# Editing a nanobody against a FeoA-like protein

The target is the ferrous iron transporter FeoA-like domain-containing protein from Chromatiaceae.

Target sequence: MDQRVSTSLTLAQLPVGACAVVTRIVGGHELHRKLRGLGIRLGTELRVEHRRGSGLVVSAGNTRIALGGGIVEKLTVSRLDQPS

Starting nanobody, numbered sequentially along the chain: QVQLVESGGGVVQPGRSLRLSCAASGSTSSFVVMGWYRQAPGKQRELVASILIGGGRTNYADSVKGRFTISRDNSKNTMYLQMNSLKPEDTAVYYCYAKGLVRVPGDVLALYGYWGQGTQVTVSS

Computed backbone of the complex, before any changes:
């Protein structure tokens, strides 16, 4: 029985339709507070719904959240919809 | 220790149905996704279907959409694959898989994947 660590990407690197989980937030306490207010923290599951300029619209559960380009580069994620 | 055990494979004629089960045991509370992959001789392992634990969102390979249905028993760590209208090209070893979150040093999560041993499905006249 093998354990394998899934590949980490930035949220910005995901294609539309991808499902992923947030594994790291690269930033200080203010970014963490802002994201938590939006419903995003370590372990939050996201689906990429649409691209919007340099940013993305994602869903977390039934909630859609617009994220700017600066933020999508600071969220490290791992894909849930692939084996690795 | 996580264990995934598949069952329900067999030999069937084209057009028939099979239902696969995957029983998960061990440290399963951190699972975020479960699913099925298959591997035919001489081919790469491919995704068949997956289901997110946190919301039940499903995903299917195009080749099985409309014929296969993934589901999960909410009260148990058991996942199912209903395979209808089976075709010879569905012949493969079917593997259960799961991914779970583990906290690691540095305020970071790691996502680990786990595999079962596989169950053979053969669709032939």
């Amino acid at each position: 029985m093998d354990q394998r660590v899934s590949t980490s990407l930035t949220l910005a690197q995901l294609p539309v339709g991808a499902c992923a989980v947030v594994t790291r937030i690269v930033g200080g306490h203010e970014l963490h507070r802002k994201l938590r207010g939006l419903g995003i923290r370590l372990g939050t599951e996201l689906r990429v719904e649409h691209r919007r300029g340099s940013g993305l619209v994602v869903s977390a559960g039934n909630t859609r959240i617009a994220l700017g380009g600066g933020i999508v580069e600071k969220l490290t994620v791992s894909r849930l919809d692939q084996p690795s | 220790q996580v264990q995934l055990v598949e069952s329900g494979g067999g030999v069937v004629q084209p057009g028939r149905s099979l239902r696969l089960s995957c029983a998960a045991s061990g440290s399963t509370s951190s699972f975020v996704v479960m699913g099925w992959y298959r591997q035919a001789p001489g081919k790469q392992r491919e995704l068949v279907a997956s289901i997110l634990i946190g919301g039940g969102r499903t995903n299917y390979a195009d080749s099985v959409k409309g014929r296969f249905t993934i589901s999960r028993d909410n009260s148990k760590n058991t996942m199912y694959l209903q395979m209808n209208s089976l075709k010879p090209e569905d012949t493969a070893v079917y593997y259960c898989y799961a991914k779970g979150l583990v906290r690691v040093p540095g305020d970071v999560l790691a996502l680990y994947g786990y595999w079962g041993q596989g169950t053979q499905v053969t669709v032939s006249s």

All structures and binding effects described here are computed predictions, not measurements.

## V108R

What does V108R do in the binder's CDR3 loop? It is predicted to be helpful, and this candidate becomes the reference, the design that later edits build on and are compared with. Valine and arginine both rest against target R24, so the contacts leave the gain unexplained, especially as the two arginines share a charge.

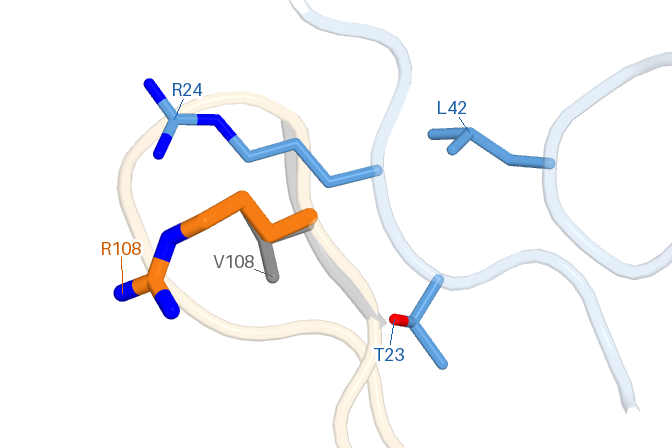
V108R beside target T23, R24 and L42, with the old side chain gray, the new one orange and target residues blue. These views use one predicted model apiece and draw its polar contacts as dashes; the text goes by what most predictions agree on, which may be fewer bonds.

## R57Y and Y112P

How does R57Y in CDR2 fare with Y112P in CDR3? The pair is predicted to be harmful and is dropped. Y57 replaces a like-charge encounter with target R47 with a hydrogen bond and also reaches target C19. However, P112 loses tyrosine's contact with target V5, while binder L111 loses its backbone pairing with target S6 and its contact with target L80. Proline's rigid backbone may distort this stretch.

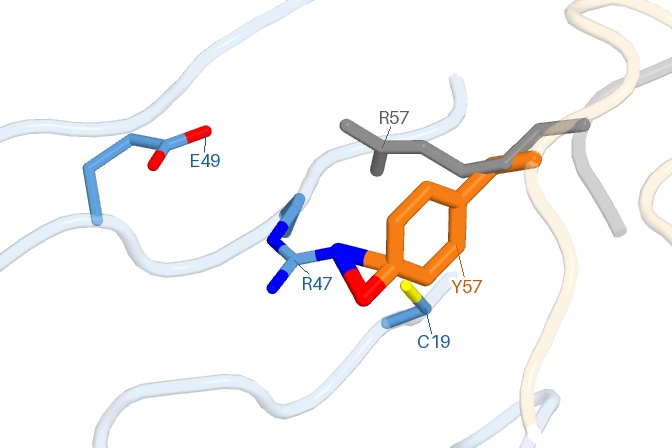
R57Y with target C19, R47 and E49.

## R108F and Y114R

What about R108F with Y114R? This candidate is predicted to be harmful, so the reference stays. F108 still meets target R24, and position 114 trades contact with target Q3 for a salt bridge to target D2. The backbone hydrogen bonds of binder L111 and G113 slip from target S6 and R4 to V5 and Q3, a shift in register that may cost more than the salt bridge returns.

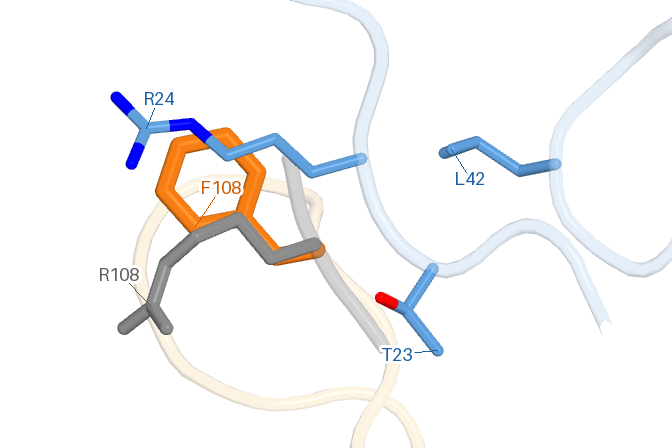
R108F near target T23, R24 and L42.

## D107E and L109I

Do the conservative CDR3 edits D107E and L109I matter? Together they are predicted to be very harmful, and neither is kept. Position 107 only grazes the target either way. I109 retains leucine's contacts with target T23 and L42, including the backbone hydrogen bond to T23, and adds target V22. These contacts do not explain the large drop.

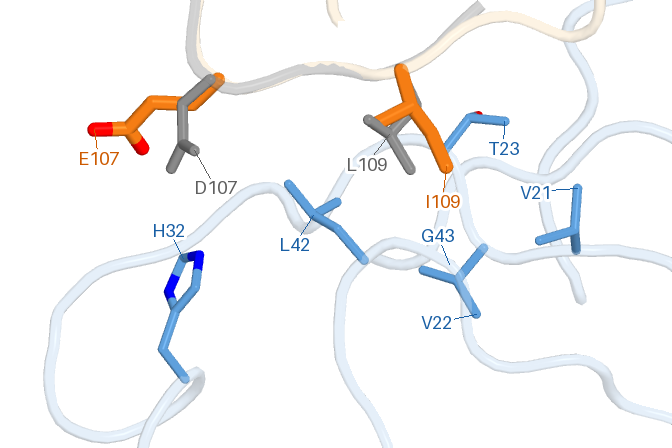
L109I and D107E with target V21, V22, T23, H32, L42 and G43.

## R57S and D107E

What if D107E comes with R57S instead? The combination is predicted to be harmless but brings no gain, leaving the reference unchanged. S57 gives up contact with target R47, and E107 remains peripheral. This points to L109I as the likelier problem in the previous candidate, perhaps because isoleucine branches close to a hydrogen-bonded backbone.

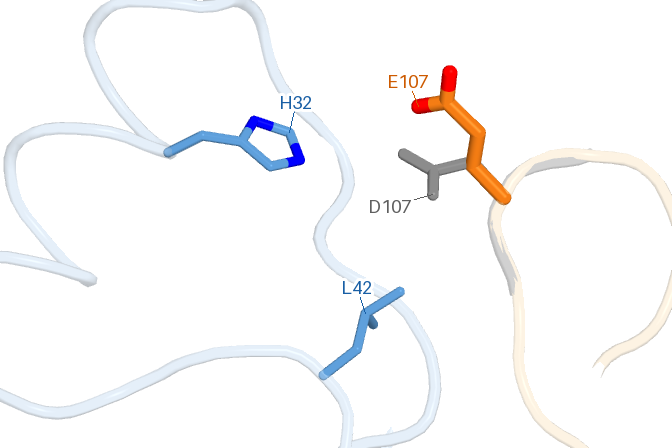
D107E with target H32 and L42.

## L101A and L109Y

How does CDR3 respond to L101A and L109Y? These edits are predicted to be very harmful and are discarded. A101 no longer reaches target V21. Y109 keeps target T23 and L42 and adds G43, but binder L111 loses its packing against target S6 and L80. Lost hydrophobic coverage, a bulky ring displacing the loop, or both could be responsible.

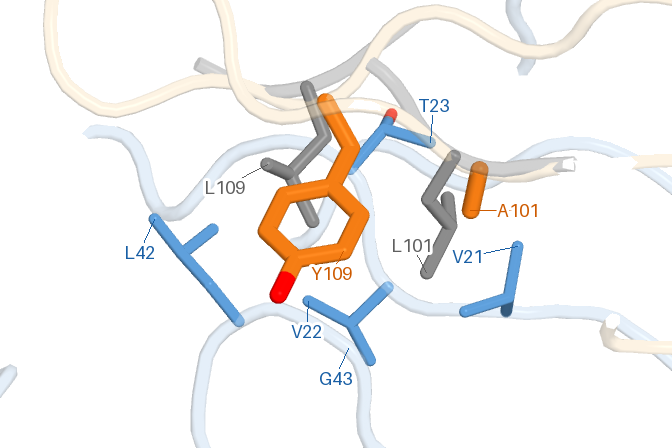
L109Y and L101A with target V21, V22, T23, L42 and G43.

## R108P and Y112E

What follows from R108P with Y112E? The pair is predicted to be severely harmful, and the reference stands. R108 and Y112 lie against target R24 and V5 in the reference, but this candidate cannot be placed reliably on the target. Proline may constrain the loop and glutamate may suit the nonpolar V5 poorly, though neither idea is tested alone.

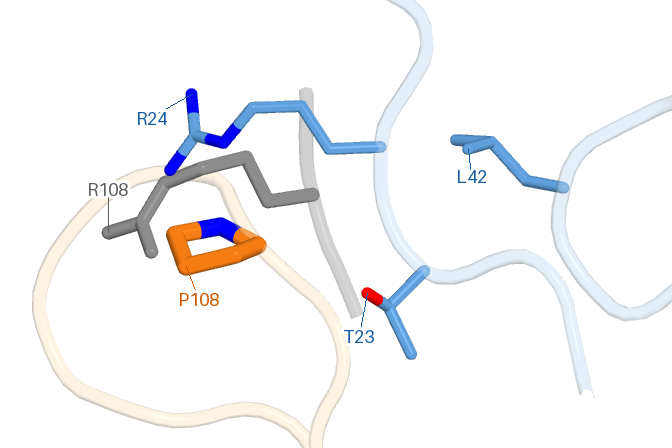
R108P with target T23, R24 and L42.

## V32I and A110L

What happens with larger side chains from V32I in CDR1 and A110L in CDR3? They are predicted to be helpful together, and both enter the reference. I32 keeps target L80 and extends to V21. L110 settles against target V5, which alanine only brushes, and binder Y37 gains target Q82. Fuller hydrophobic contact plausibly helps, though the credit cannot be divided.

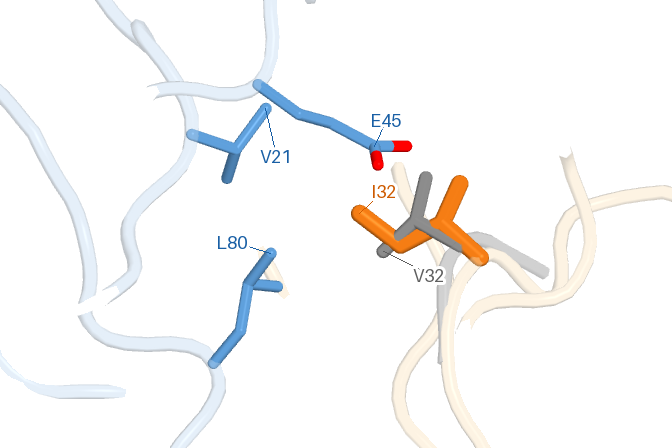
V32I beside target V21, E45 and L80.

## L111M and G113A

Where do L111M and G113A lead? The candidate is predicted to be harmful and is set aside. M111 keeps leucine's neighbours, target S6, V21, S78 and L80, and A113 still pairs with the backbone of target R4. Yet target S6 loses hydrogen bonding from binder K99 and part of that from the backbone at 111. Binder I32 also leaves target V21, suggesting a subtly disturbed fit.

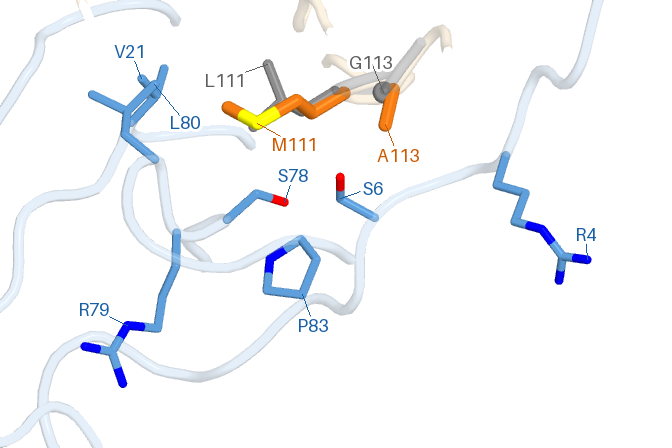
L111M and G113A with target R4, S6, V21, S78 and L80.

## I32A and G55S

How does I32A combine with G55S in CDR2? The pair is predicted to be helpful and becomes part of the reference. A32 releases target V21 but keeps L80. Where glycine makes no lasting contact, S55 hydrogen-bonds to target E45 through both side chain and backbone. Binder G54 also bonds to E45, and binder L52 gains target C19 and L80. Closer seating of CDR2 may explain the gain, with either edit contributing.

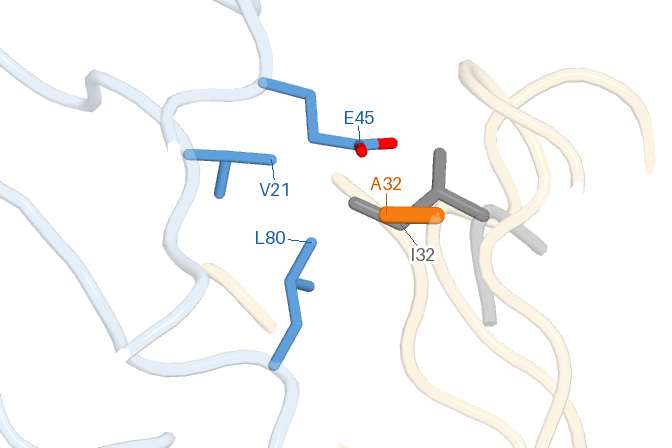
I32A beside target V21, E45 and L80.

## L110I and L111F

What comes of L110I and L111F? They are predicted to be very harmful, so both leucines stay. I110 loses its hold on target V5. F111 touches target V5, V21, S78 and L80, but neither its backbone nor binder K99 still hydrogen-bonds to target S6. The altered shapes may pull CDR3 out of alignment.

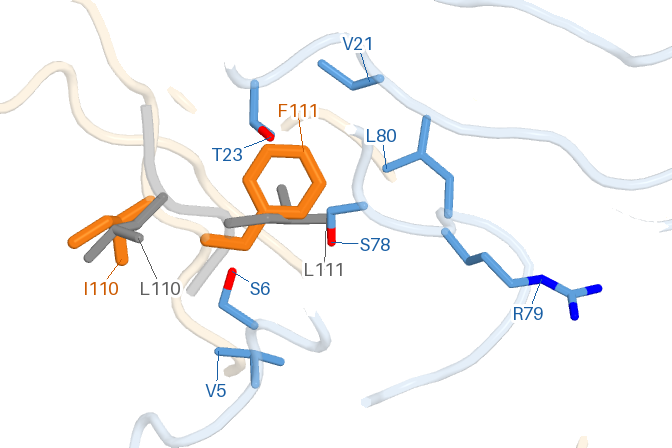
L111F and L110I with target V5, S6, V21, S78 and L80.

## G106P

Does G106P in CDR3 make a difference? It is predicted to be harmless, with no advantage, and is not adopted. Neither residue makes sustained target contact, which may be why proline fits here. Binder Y97 gains contact with target P83 to no evident benefit.

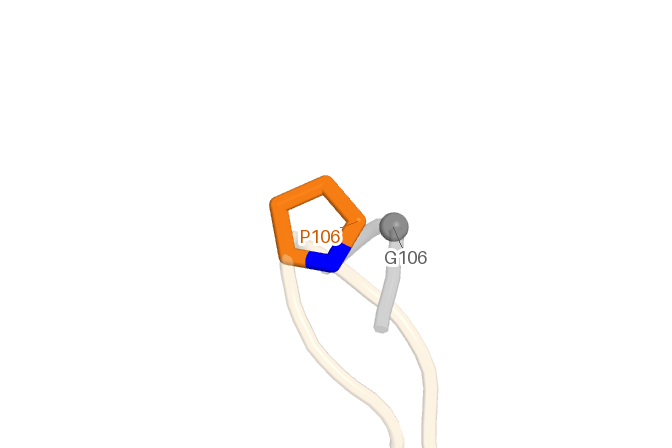
G106P, with no target residue close enough to draw.

## V33A and Y112V

What is the effect of trimming with V33A and Y112V? Both together are predicted to be harmless, and the reference is unchanged. A33 now only skims target L80, as V112 does target V5. The bond from binder K99 to target S6 and the contact of binder W115 with target P83 also go, so neither appears essential alone.

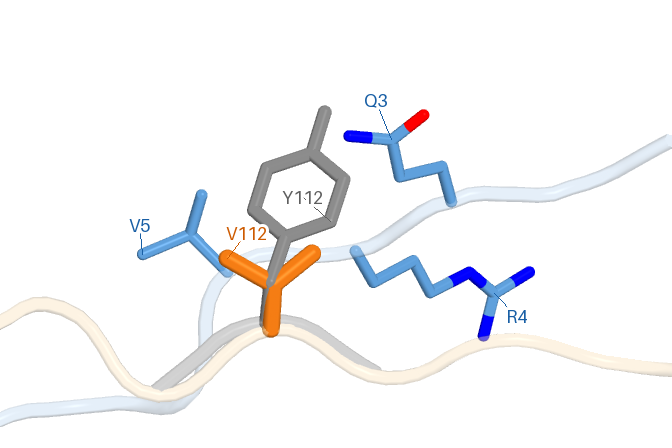
Y112V with target Q3, R4 and V5.

## Y112V

And Y112V by itself? It too is predicted to be harmless, and is not carried forward. Contact with target V5 fades, and binder A32 loses target L80. The ring seems dispensable, so any harm from proline or glutamate here more likely reflects backbone constraint or charge.

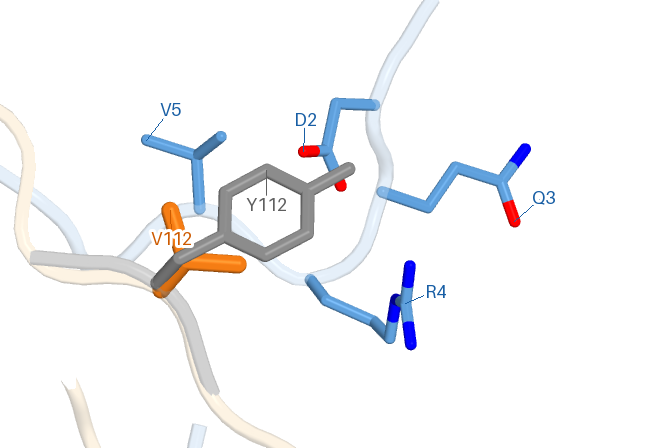
Y112V with target D2, Q3, R4 and V5.

## R57K and K99R

How do the charge-preserving edits R57K and K99R fare? The exchange is predicted to be harmful and is dropped. K57 touches target C19 and remains near the positive target R47. In CDR3, R99 keeps hydrogen bonds to target S6 and R79 but loses Q82 and P83. Binder L111 and W115 lose target V21 and P83, respectively. Arginine's broader tip may fit poorly, although K99R is not isolated.

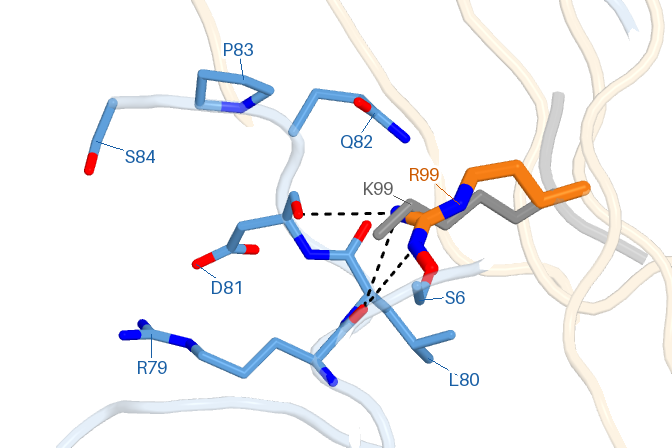
K99R with target S6, R79, Q82 and P83.

## G54A

What does G54A change in CDR2? The edit is predicted to be harmless but no improvement, so glycine stays. A backbone hydrogen bond to target E45 gives way to simple contact, while binder Y97 gains a bond to target P83, possibly an even trade.

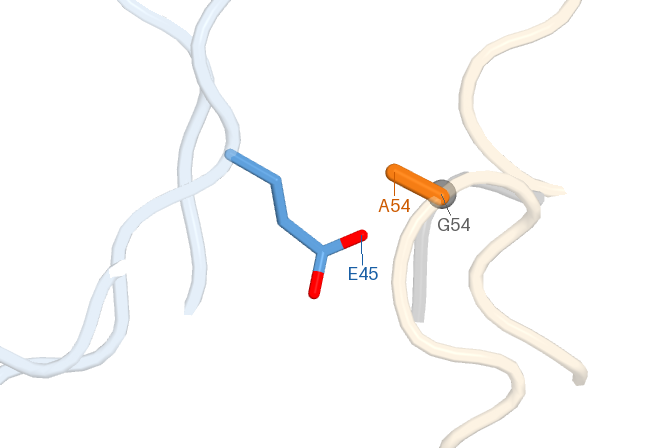
G54A beside target E45.

## What this target wants

The best design carries V32A, G55S, V108R and A110L, and is predicted to be far better than the start.

Its sequence: QVQLVESGGGVVQPGRSLRLSCAASGSTSSFAVMGWYRQAPGKQRELVASILIGSGRTNYADSVKGRFTISRDNSKNTMYLQMNSLKPEDTAVYYCYAKGLVRVPGDRLLLYGYWGQGTQVTVSS

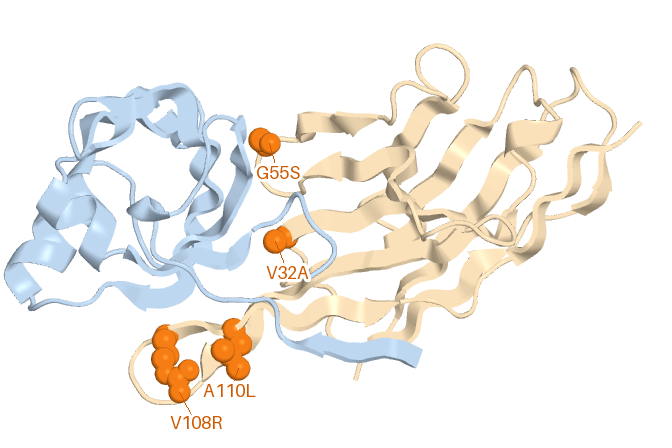
The whole final complex, with the target pale blue, the binder pale orange and side chains that differ from the start as orange spheres.

The predictions favor a CDR3 whose backbone pairs with the target: binder L109 with target T23, L111 with S6, and G113 with R4. Leucine is favored at binder 101, 109, 110 and 111, covering target V21, L42, V5 and L80. So are lysine at 99, reaching the target backbone at R79 and Q82, and arginine at 108, the only gain traced to a single edit.

Outside CDR3, they favor a small nonpolar residue at binder 32 together with serine at 55, which hydrogen-bonds to target E45. Binder positions 33, 54, 57, 106, 107 and 112 each tolerate some change.

They disfavor candidates with proline at 108 or 112, glutamate at 112, arginine at 99 or 114, or replacements for those leucines, although all of this evidence comes from paired edits. Preserving the backbone pairing appears to matter more than adding a salt bridge or a larger ring.